# Fitting a helical minibinder to a response regulator

How does a binder cover a greasy patch with carboxylates at its edge? Nonpolar side chains gain from leaving water, while charged groups pay to do so. The target here, an archaeal response regulator transcription factor, offers both kinds close together, and the binder is a helical protein of 63 residues.

Target sequence: MAKILTIDDEPGINDLLKIMLKKRGHETIQALSGEEGIEILKKEKVDLVLLDVMMFGIDGWETLRRIRENEATKDMPVIMVTVRGAEIDKEESFSKKADAHITKPIVMEQLLRTVDWVLKQAKRRSTA

Starting binder: DPLERRYRILTAIFAEVERRYGGTPAGDRALRRLAREIDDTHLDILYQELGIPPAEQERRRRQ

Predicted structure:
């Protein structure tokens, strides 16, 4: 069981992510903005971030950059949720800072497999 | 599969509007509308995947 921060400015999406992640026994904390998500990371123990790219205010790429630049959060496992796979290739410098990418529309089985894989990789790093 | 086709069309339009008109007031207004349609379509896809009935879908949208 892990605690997963979902960052998406659409509350309905966050709610459905909560439902899907609960099927694998994970708990969620929800943020409606990159700024809120960063504040939660300062206050809560979070094992993984699901980060939507397309947001008002600071977008997902800027949010990721801020997470990686802060010593307290730079190693946080982050999965980017993007609208297009091709955007990952064009944003190579930013995309290499994320631990994985999921292209919308979200497929539950892919989401759950990707989350499990990222959590496993993060656990291996922390015990190495 | 009509929802996934609609989603792909909306995201393609969003990308083109962003590329050509992003940063202008009219372009940004169009992008905000498209983002809402994209999110609504994504919600419909997830509701279908999770088997959420229409009455419950309406309740969740009001949150």
């Amino acid at each position: 069981m892990a605690k997963i921060l979902t960052i998406d400015d659409e509350p309905g999406i966050n709610d459905l992510l909560k439902i899907m992640l609960k099927k694998r026994g994970h708990e969620t904390i929800q943020a409606l903005s990159g700024e809120e998500g960063i504040e939660i990371l300062k206050k809560e123990k979070v094992d993984l971030v699901l980060l939507d790219v397309m947001m008002f205010g600071i977008d997902g790429w800027e949010t990721l950059r801020r997470i990686r630049e802060n010593e307290a959060t730079k190693d946080m496992p982050v999965i980017m949720v993007t609208v297009r796979g091709a955007e990952i290739d064009k944003e190579e410098s930013f995309s290499k800072k994320a631990d994985a990418h999921i292209t919308k529309p979200i497929v539950m089985e892919q989401l759950l497999r990707t989350v499990d894989w990222v959590l496993k990789q993060a656990k291996r790093r922390s015990t190495a | 599969d009509p929802l996934e086709r609609r989603y792909r069309i909306l995201t393609a339009i969003f990308a083109e509007v962003e590329r050509r008109y992003g940063g202008t007031p009219a372009g940004d207004r169009a992008l905000r509308r498209l983002a809402r349609e994209i999110d609504d379509t994504h919600l419909d896809i997830l509701y279908q995947e999770l088997g959420i009935p229409p009455a419950e879908q309406e309740r969740r949208r009001r949150q």

Every structure and outcome here is a computed view of the interface, with nothing measured at the bench. Each variant is made by mutating the running best, which at first is the starting binder.

## I38→L

Does the I38→L variant show enhanced predicted affinity over the running best? No, it is greatly diminished. I38, on binder helix 2, only grazes target M54, and with leucine the binder cannot be placed with confidence. So faint a contact does not explain so large a loss. Isoleucine stays.

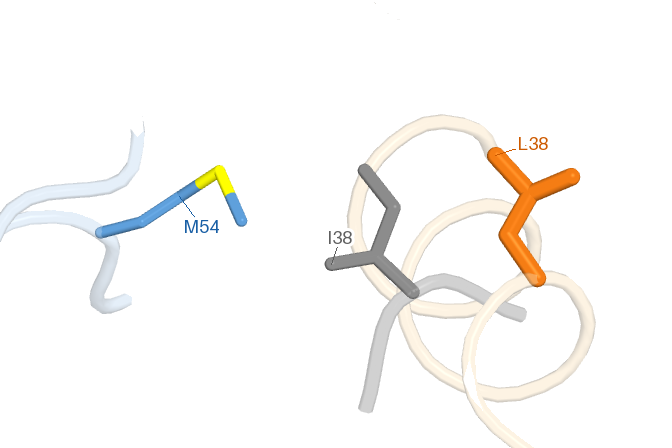
I38→L overlaid on the earlier pose near target M54, with the old side chain gray, the new one orange and the target blue. In every panel, a dashed line is a polar contact in that particular model; only those that persist from model to model count as bonds in the text.

## Y7→F + F14→Y

What is the net effect on binding of Y7→F + F14→Y? A large predicted gain, and this variant becomes the running best. Both positions lie on binder helix 1 and keep their partners: residue 7 rests against target K104 and P105, and residue 14 against target M54. One ring loses a hydroxyl and the other gains one, which may change the cost of burying them, but this pair alone cannot tell us which matters.

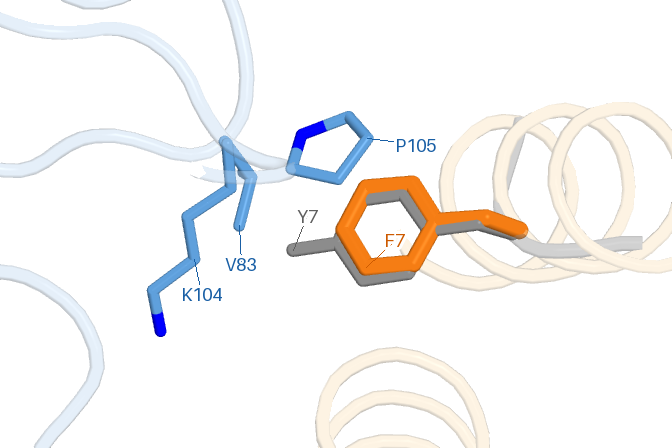
Y7→F beside target V83, K104 and P105.

## Y14→L + E18→Q

Is Y14→L + E18→Q expected to enhance affinity or reduce it? To reduce it sharply, so neither mutation is kept. Beforehand, these helix 1 positions put Y14 against target M54 and E18 near the like charge of target E87. Afterward, no reliable pose emerges. Removing a repulsion would ordinarily help, which casts suspicion on the lost ring, though the two effects are not separated.

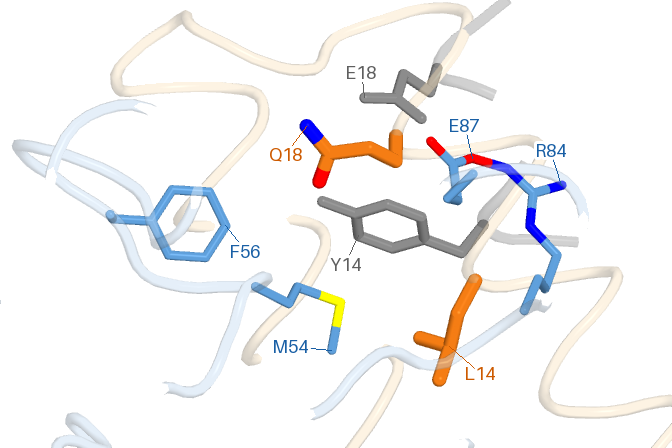
Y14→L + E18→Q overlaid on the earlier pose, with target M54, F56, R84 and E87.

## P2→R + F7→Y

Does P2→R + F7→Y improve on the modelled affinity of the running best? No, it lowers it, and the pair is dropped. Binder position 2 has no lasting target contact as proline or arginine, while either ring at 7 lies against target K104 and P105. The restored hydroxyl may be awkward to bury there, although an effect of arginine at the start of helix 1 cannot be excluded.

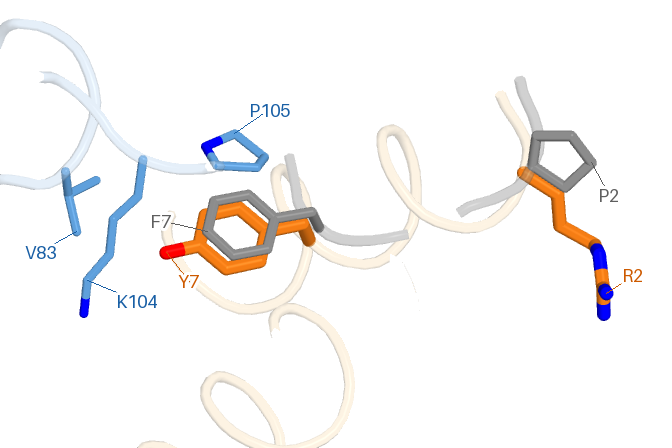
P2→R + F7→Y, with target V83, K104 and P105.

## L50→Y

What happens to binding when the running best takes L50→Y? A large loss is predicted, and leucine stays. On helix 2, L50 touches target L16 and M20. Tyrosine keeps M20, leaves L16 and reaches target M108, hydrogen bonding to its backbone. Meanwhile the pose shifts, and binder E49 loses its own bond to that backbone. The new hydrogen bond thus seems merely to replace an old one, at the price of a disturbed fit.

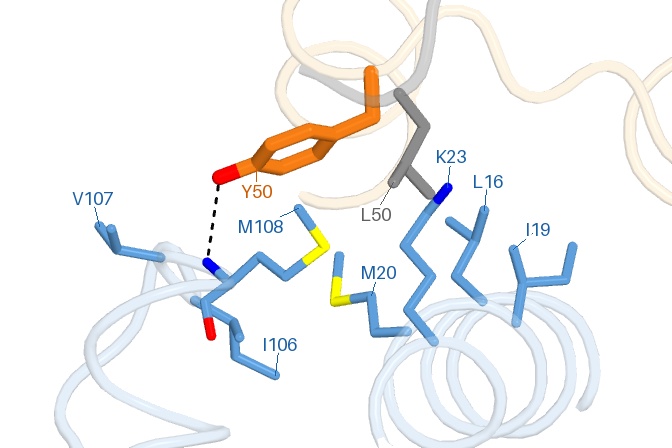
L50→Y among target residues including L16, M20 and M108.

## L43→I

Should we expect L43→I to strengthen binding or weaken it? To strengthen it, and this variant becomes the running best. Leucine at this helix 2 position sits against target E10, G12 and I13. Isoleucine keeps those and adds target L16, which binder L50 now gives up. Since the side chains are isomers, the gain probably comes from shape, with a branch nearer the backbone suiting the surface around the target's glycine.

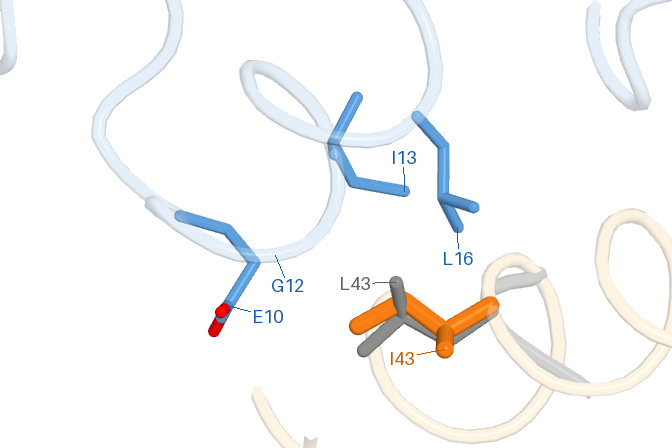
L43→I against target E10, G12, I13 and L16.

## I38→M

Does the I38→M variant show enhanced computed affinity? No, it is comparable, and I38 remains. In the running best, isoleucine now rests on target M54. The longer, flexible methionine holds that contact and extends to target V83. The position appears to tolerate this reach without rewarding it.

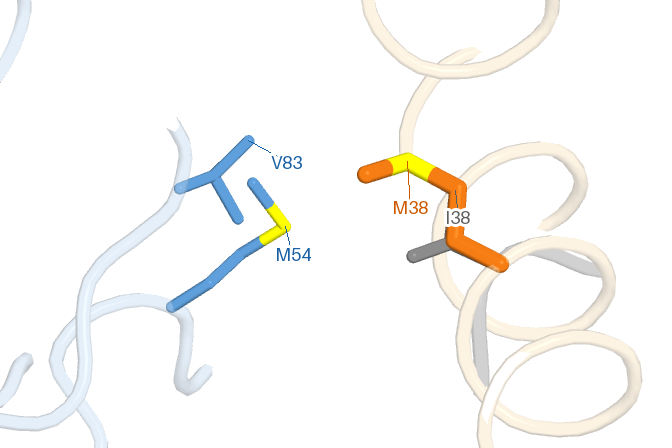
I38→M beside target M54 and V83.

## E18→R

What is the net effect of E18→R on binding? Essentially none is predicted, so it is not adopted. Binder E18 only brushes target K90, whereas arginine lies against target E87 and forms a salt bridge with it. Elsewhere, binder I38 loses target M54 and binder E49 loses target V107. Those losses may offset the bridge, or the bridge may be worth little in competition with water.

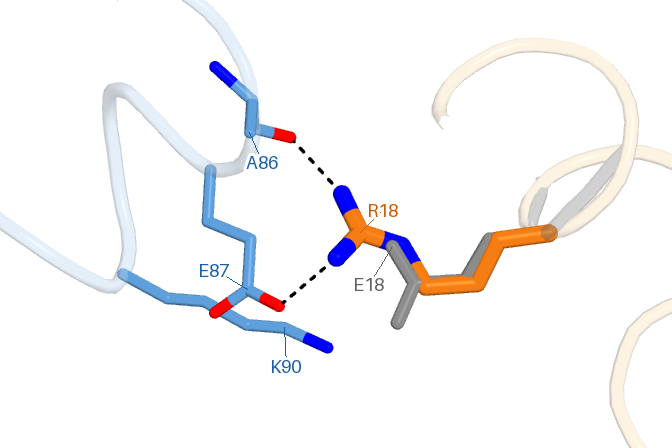
E18→R near target A86, E87 and K90.

## E4→R

Is E4→R expected to be affinity-enhancing or affinity-reducing? Neither, and the running best stands. E4, early in binder helix 1, has no consistent partner, and arginine only skims target P105 and V107. The position is probably too peripheral for a charge reversal to count.

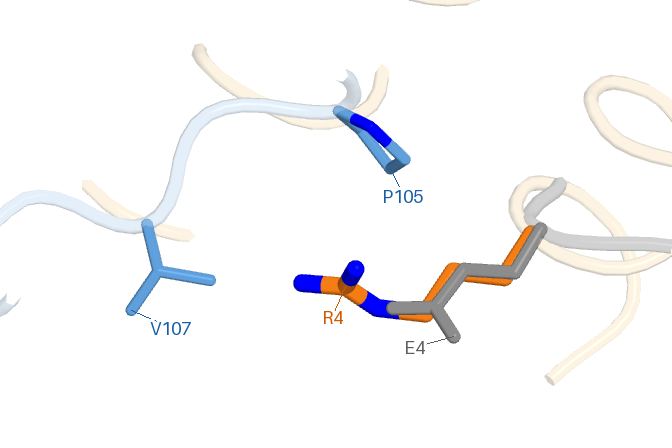
E4→R near target P105 and V107.

## I43→N

Is the I43→N variant predicted to bind more tightly than the running best? No, far more weakly, so isoleucine stays. I43 spans target E10, G12, I13 and L16, while asparagine retains only L16. Binder D39 and D40 also lose their close approaches to the like charges of target D8 and E10, respectively. Any relief from that seems small beside the cost of trading fitted hydrocarbon for a polar amide.

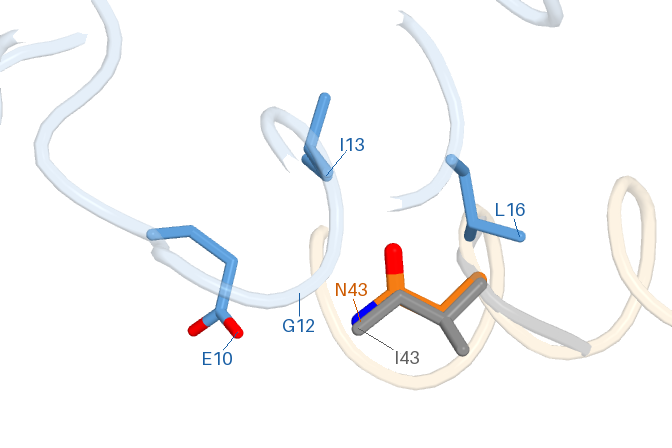
I43→N with target E10, G12, I13 and L16.

## E18→R + R32→H

Where does E18→R + R32→H leave predicted binding? About where it was, and neither mutation is carried forward. This time R18 hydrogen bonds to the backbone of target A86 but sits near the positive charge of target K90, effects that may cancel. On helix 2, histidine leans on target F56 as R32 does, suggesting that this contact does not depend on arginine.

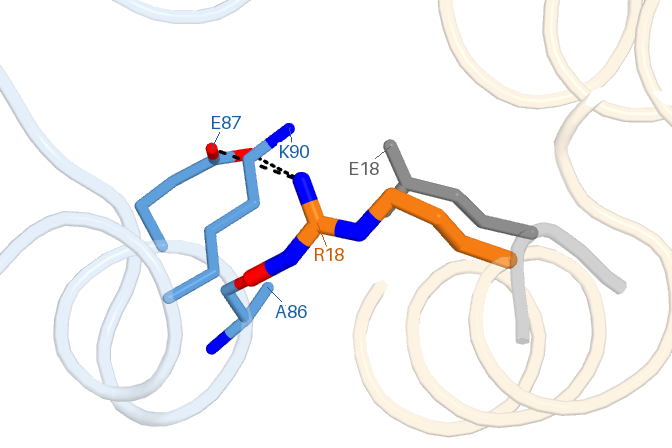
E18→R beside target A86, E87 and K90.

## L46→F

Would L46→F be expected to raise affinity or lower it? To lower it greatly, and leucine is retained. L46, on helix 2, nestles among target L16, M20 and I106. Phenylalanine exchanges I106 for target I19, and the binder moves. Binder D39 gains target I13 and a salt bridge to K104, and binder H42 gains target L16, but binder T11, Y14 and A35 come away from target V83, M54 and F56. The ring is probably too bulky, levering distant contacts apart.

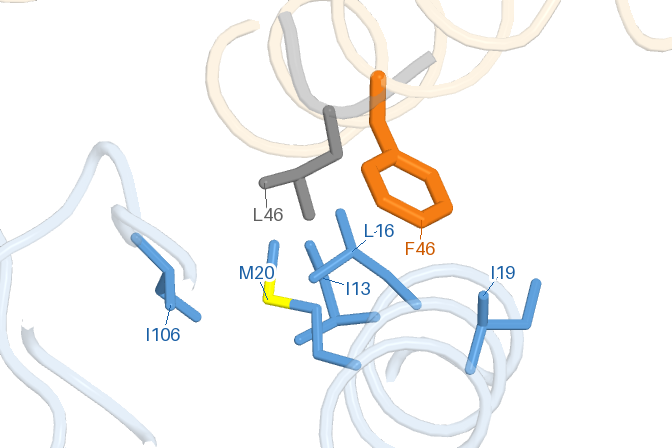
L46→F among target I13, L16, I19, M20 and I106.

## Y14→F

Does Y14→F enhance predicted affinity? No, the two designs are comparable, and Y14 stays. Either ring covers target M54, so the hydroxyl looks dispensable. Recall Y7→F + F14→Y: undoing its second half now makes little difference, which points indirectly to F7 as the source of that gain.

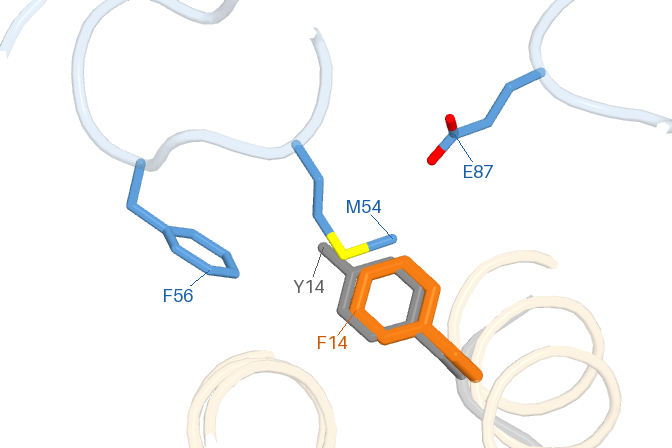
Y14→F with target M54, F56 and E87.

## I45→A

What is the net effect when the running best is altered by I45→A? A large loss in predicted binding, so the mutation is discarded. I45 reaches from helix 2 to target P105, and the alanine variant yields no trustworthy pose. A methyl group is plausibly too short to cover the proline ring, though we have no new contacts to check that against.

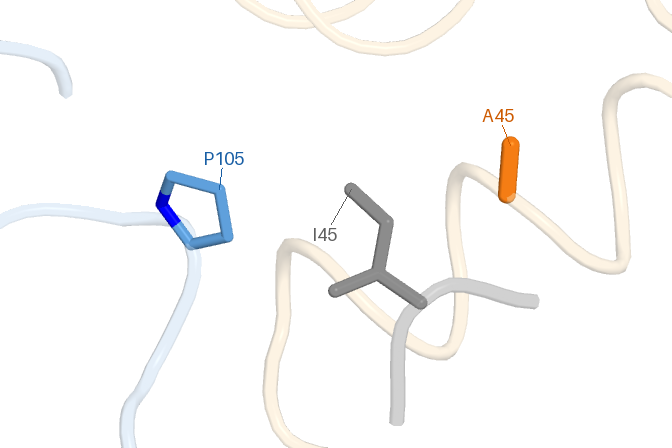
I45→A overlaid on the earlier pose beside target P105.

## E4→R + E18→R

Is E4→R + E18→R expected to help affinity or hurt it? Neither, and both glutamates remain. Binder residue 4 finds no steady partner in either form, and residue 18 goes from brushing target K90 to placing a like charge near it. Binder E49 also stops packing against target V107 and M108. Even together, these charge reversals on helix 1 seem to matter little.

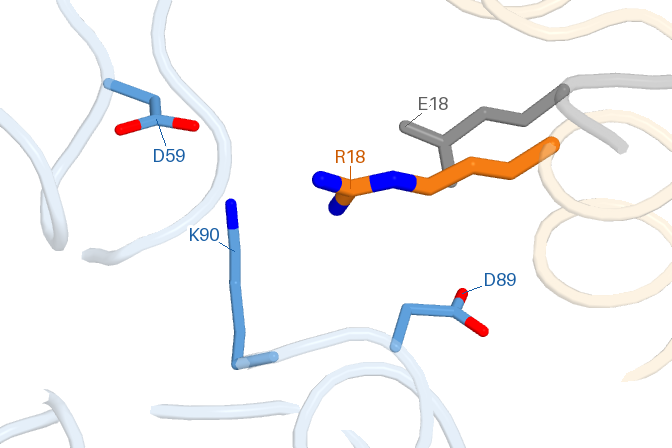
E18→R with target D59, D89 and K90.

## T11→R

Does the T11→R variant show higher modelled affinity than the running best? No, much lower, and threonine stays. T11, on helix 1, sits against target V83, and arginine keeps that contact while adding target R84. Crowding, or bringing two arginines together, could be costly, but the contacts alone do not account for the drop.

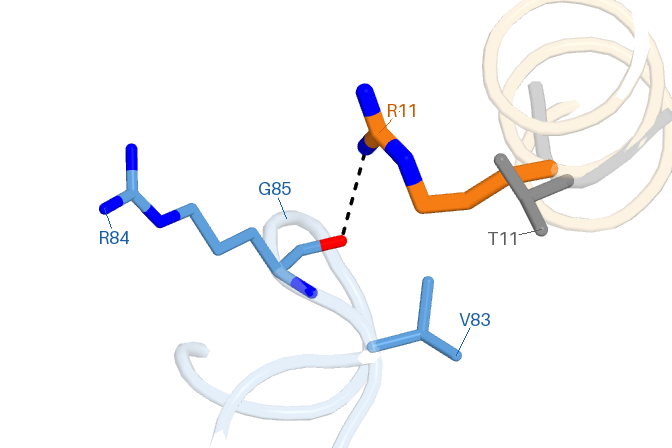
T11→R beside target V83, R84 and G85.

## I43→T

How does binding change on balance with I43→T? It is predicted to fall steeply, and I43 is kept. Threonine holds target L16 but loses target E10, G12 and I13, just as asparagine does. Because threonine shares isoleucine's branching near the backbone, branching alone appears insufficient. The position seems to need nonpolar bulk as well.

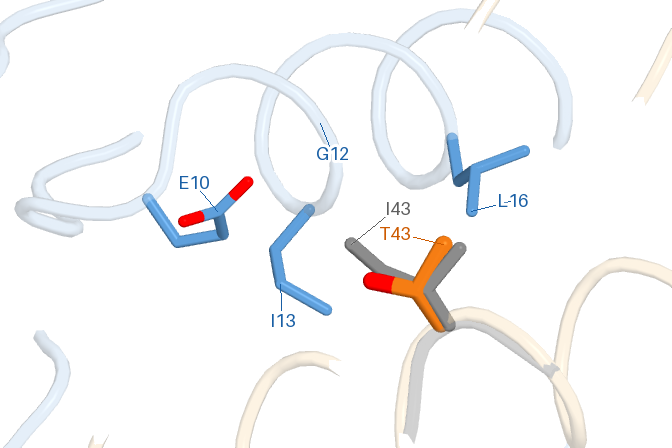
I43→T with target E10, G12, I13 and L16.

## A35→D + H42→Y

Do we expect A35→D + H42→Y to enhance or reduce affinity? To reduce it greatly, so both helix 2 mutations are dropped. Aspartate keeps alanine's contact with target F56 but brings a negative charge near target D9. Tyrosine keeps histidine's contacts with target I13, K104 and P105, yet loses I106 and the hydrogen bond to its backbone. Binder E49 and L50 gain packing on the target helix, while binder I43 loses target G12. Either the repulsion or the missing bond could be responsible, or both.

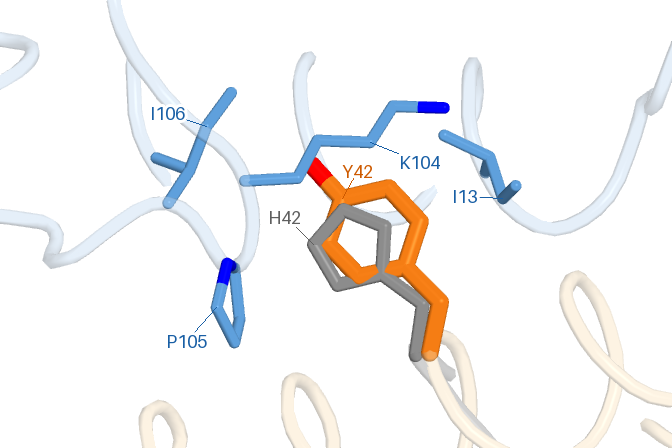
H42→Y among target I13, K104, P105 and I106.

## Y47→N

Does Y47→N give enhanced predicted affinity? No, it is diminished, and tyrosine stays. Both side chains at this helix 2 position touch target L16, so the visible differences lie elsewhere. Binder L50 gains target I19, but binder I38 leaves target M54, and R60 on binder helix 3 loses its salt bridge to target D15. The ring may help hold the surrounding interface in place.

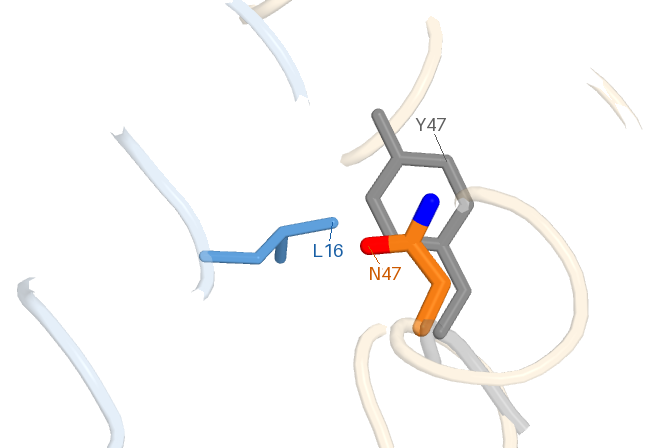
Y47→N beside target L16.

## What this target wants from a binder

The best design overall carries Y7→F + F14→Y + L43→I. Its interface is modelled with confidence, and it is predicted to bind far better than the starting binder.

Final sequence: DPLERRFRILTAIYAEVERRYGGTPAGDRALRRLAREIDDTHIDILYQELGIPPAEQERRRRQ

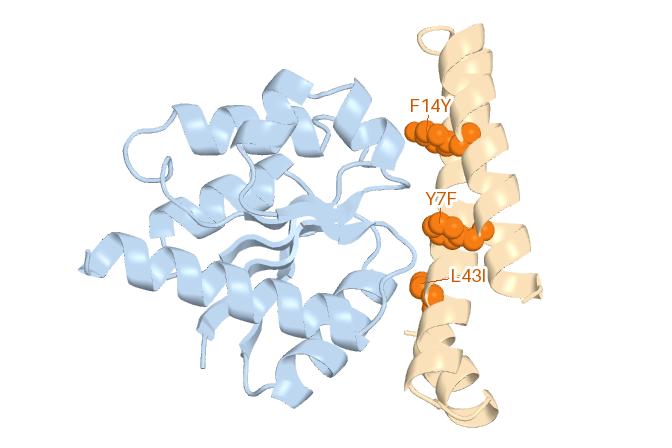
The final complex, with the target pale blue, the binder pale orange and the side chains that differ from the start as orange spheres.

The predictions favor closely fitted nonpolar side chains along binder helix 2. Isoleucine does best among those tried at 43, against target G12, I13 and L16, where smaller polar residues fare badly. Leucines at 46 and 50 suit the surface around target M20, and aromatic replacements shift the pose. Position 45 favors isoleucine over alanine at target P105, position 47 favors tyrosine over asparagine, and position 38 accepts isoleucine or methionine, while leucine does poorly in the starting design. Binder H42 and E49 hydrogen bond to the backbone of target I106 and M108, and both bonds look worth preserving, though neither is tested alone.

On helix 1, the predictions lean toward phenylalanine at 7 against target K104 and P105, either aromatic ring at 14 against target M54, and threonine over arginine at 11. They are largely indifferent to charge at 4 and 18, and they hint against adding an acid near target D9. Above all, they discourage accepting a new salt bridge or hydrogen bond at the expense of the existing fit.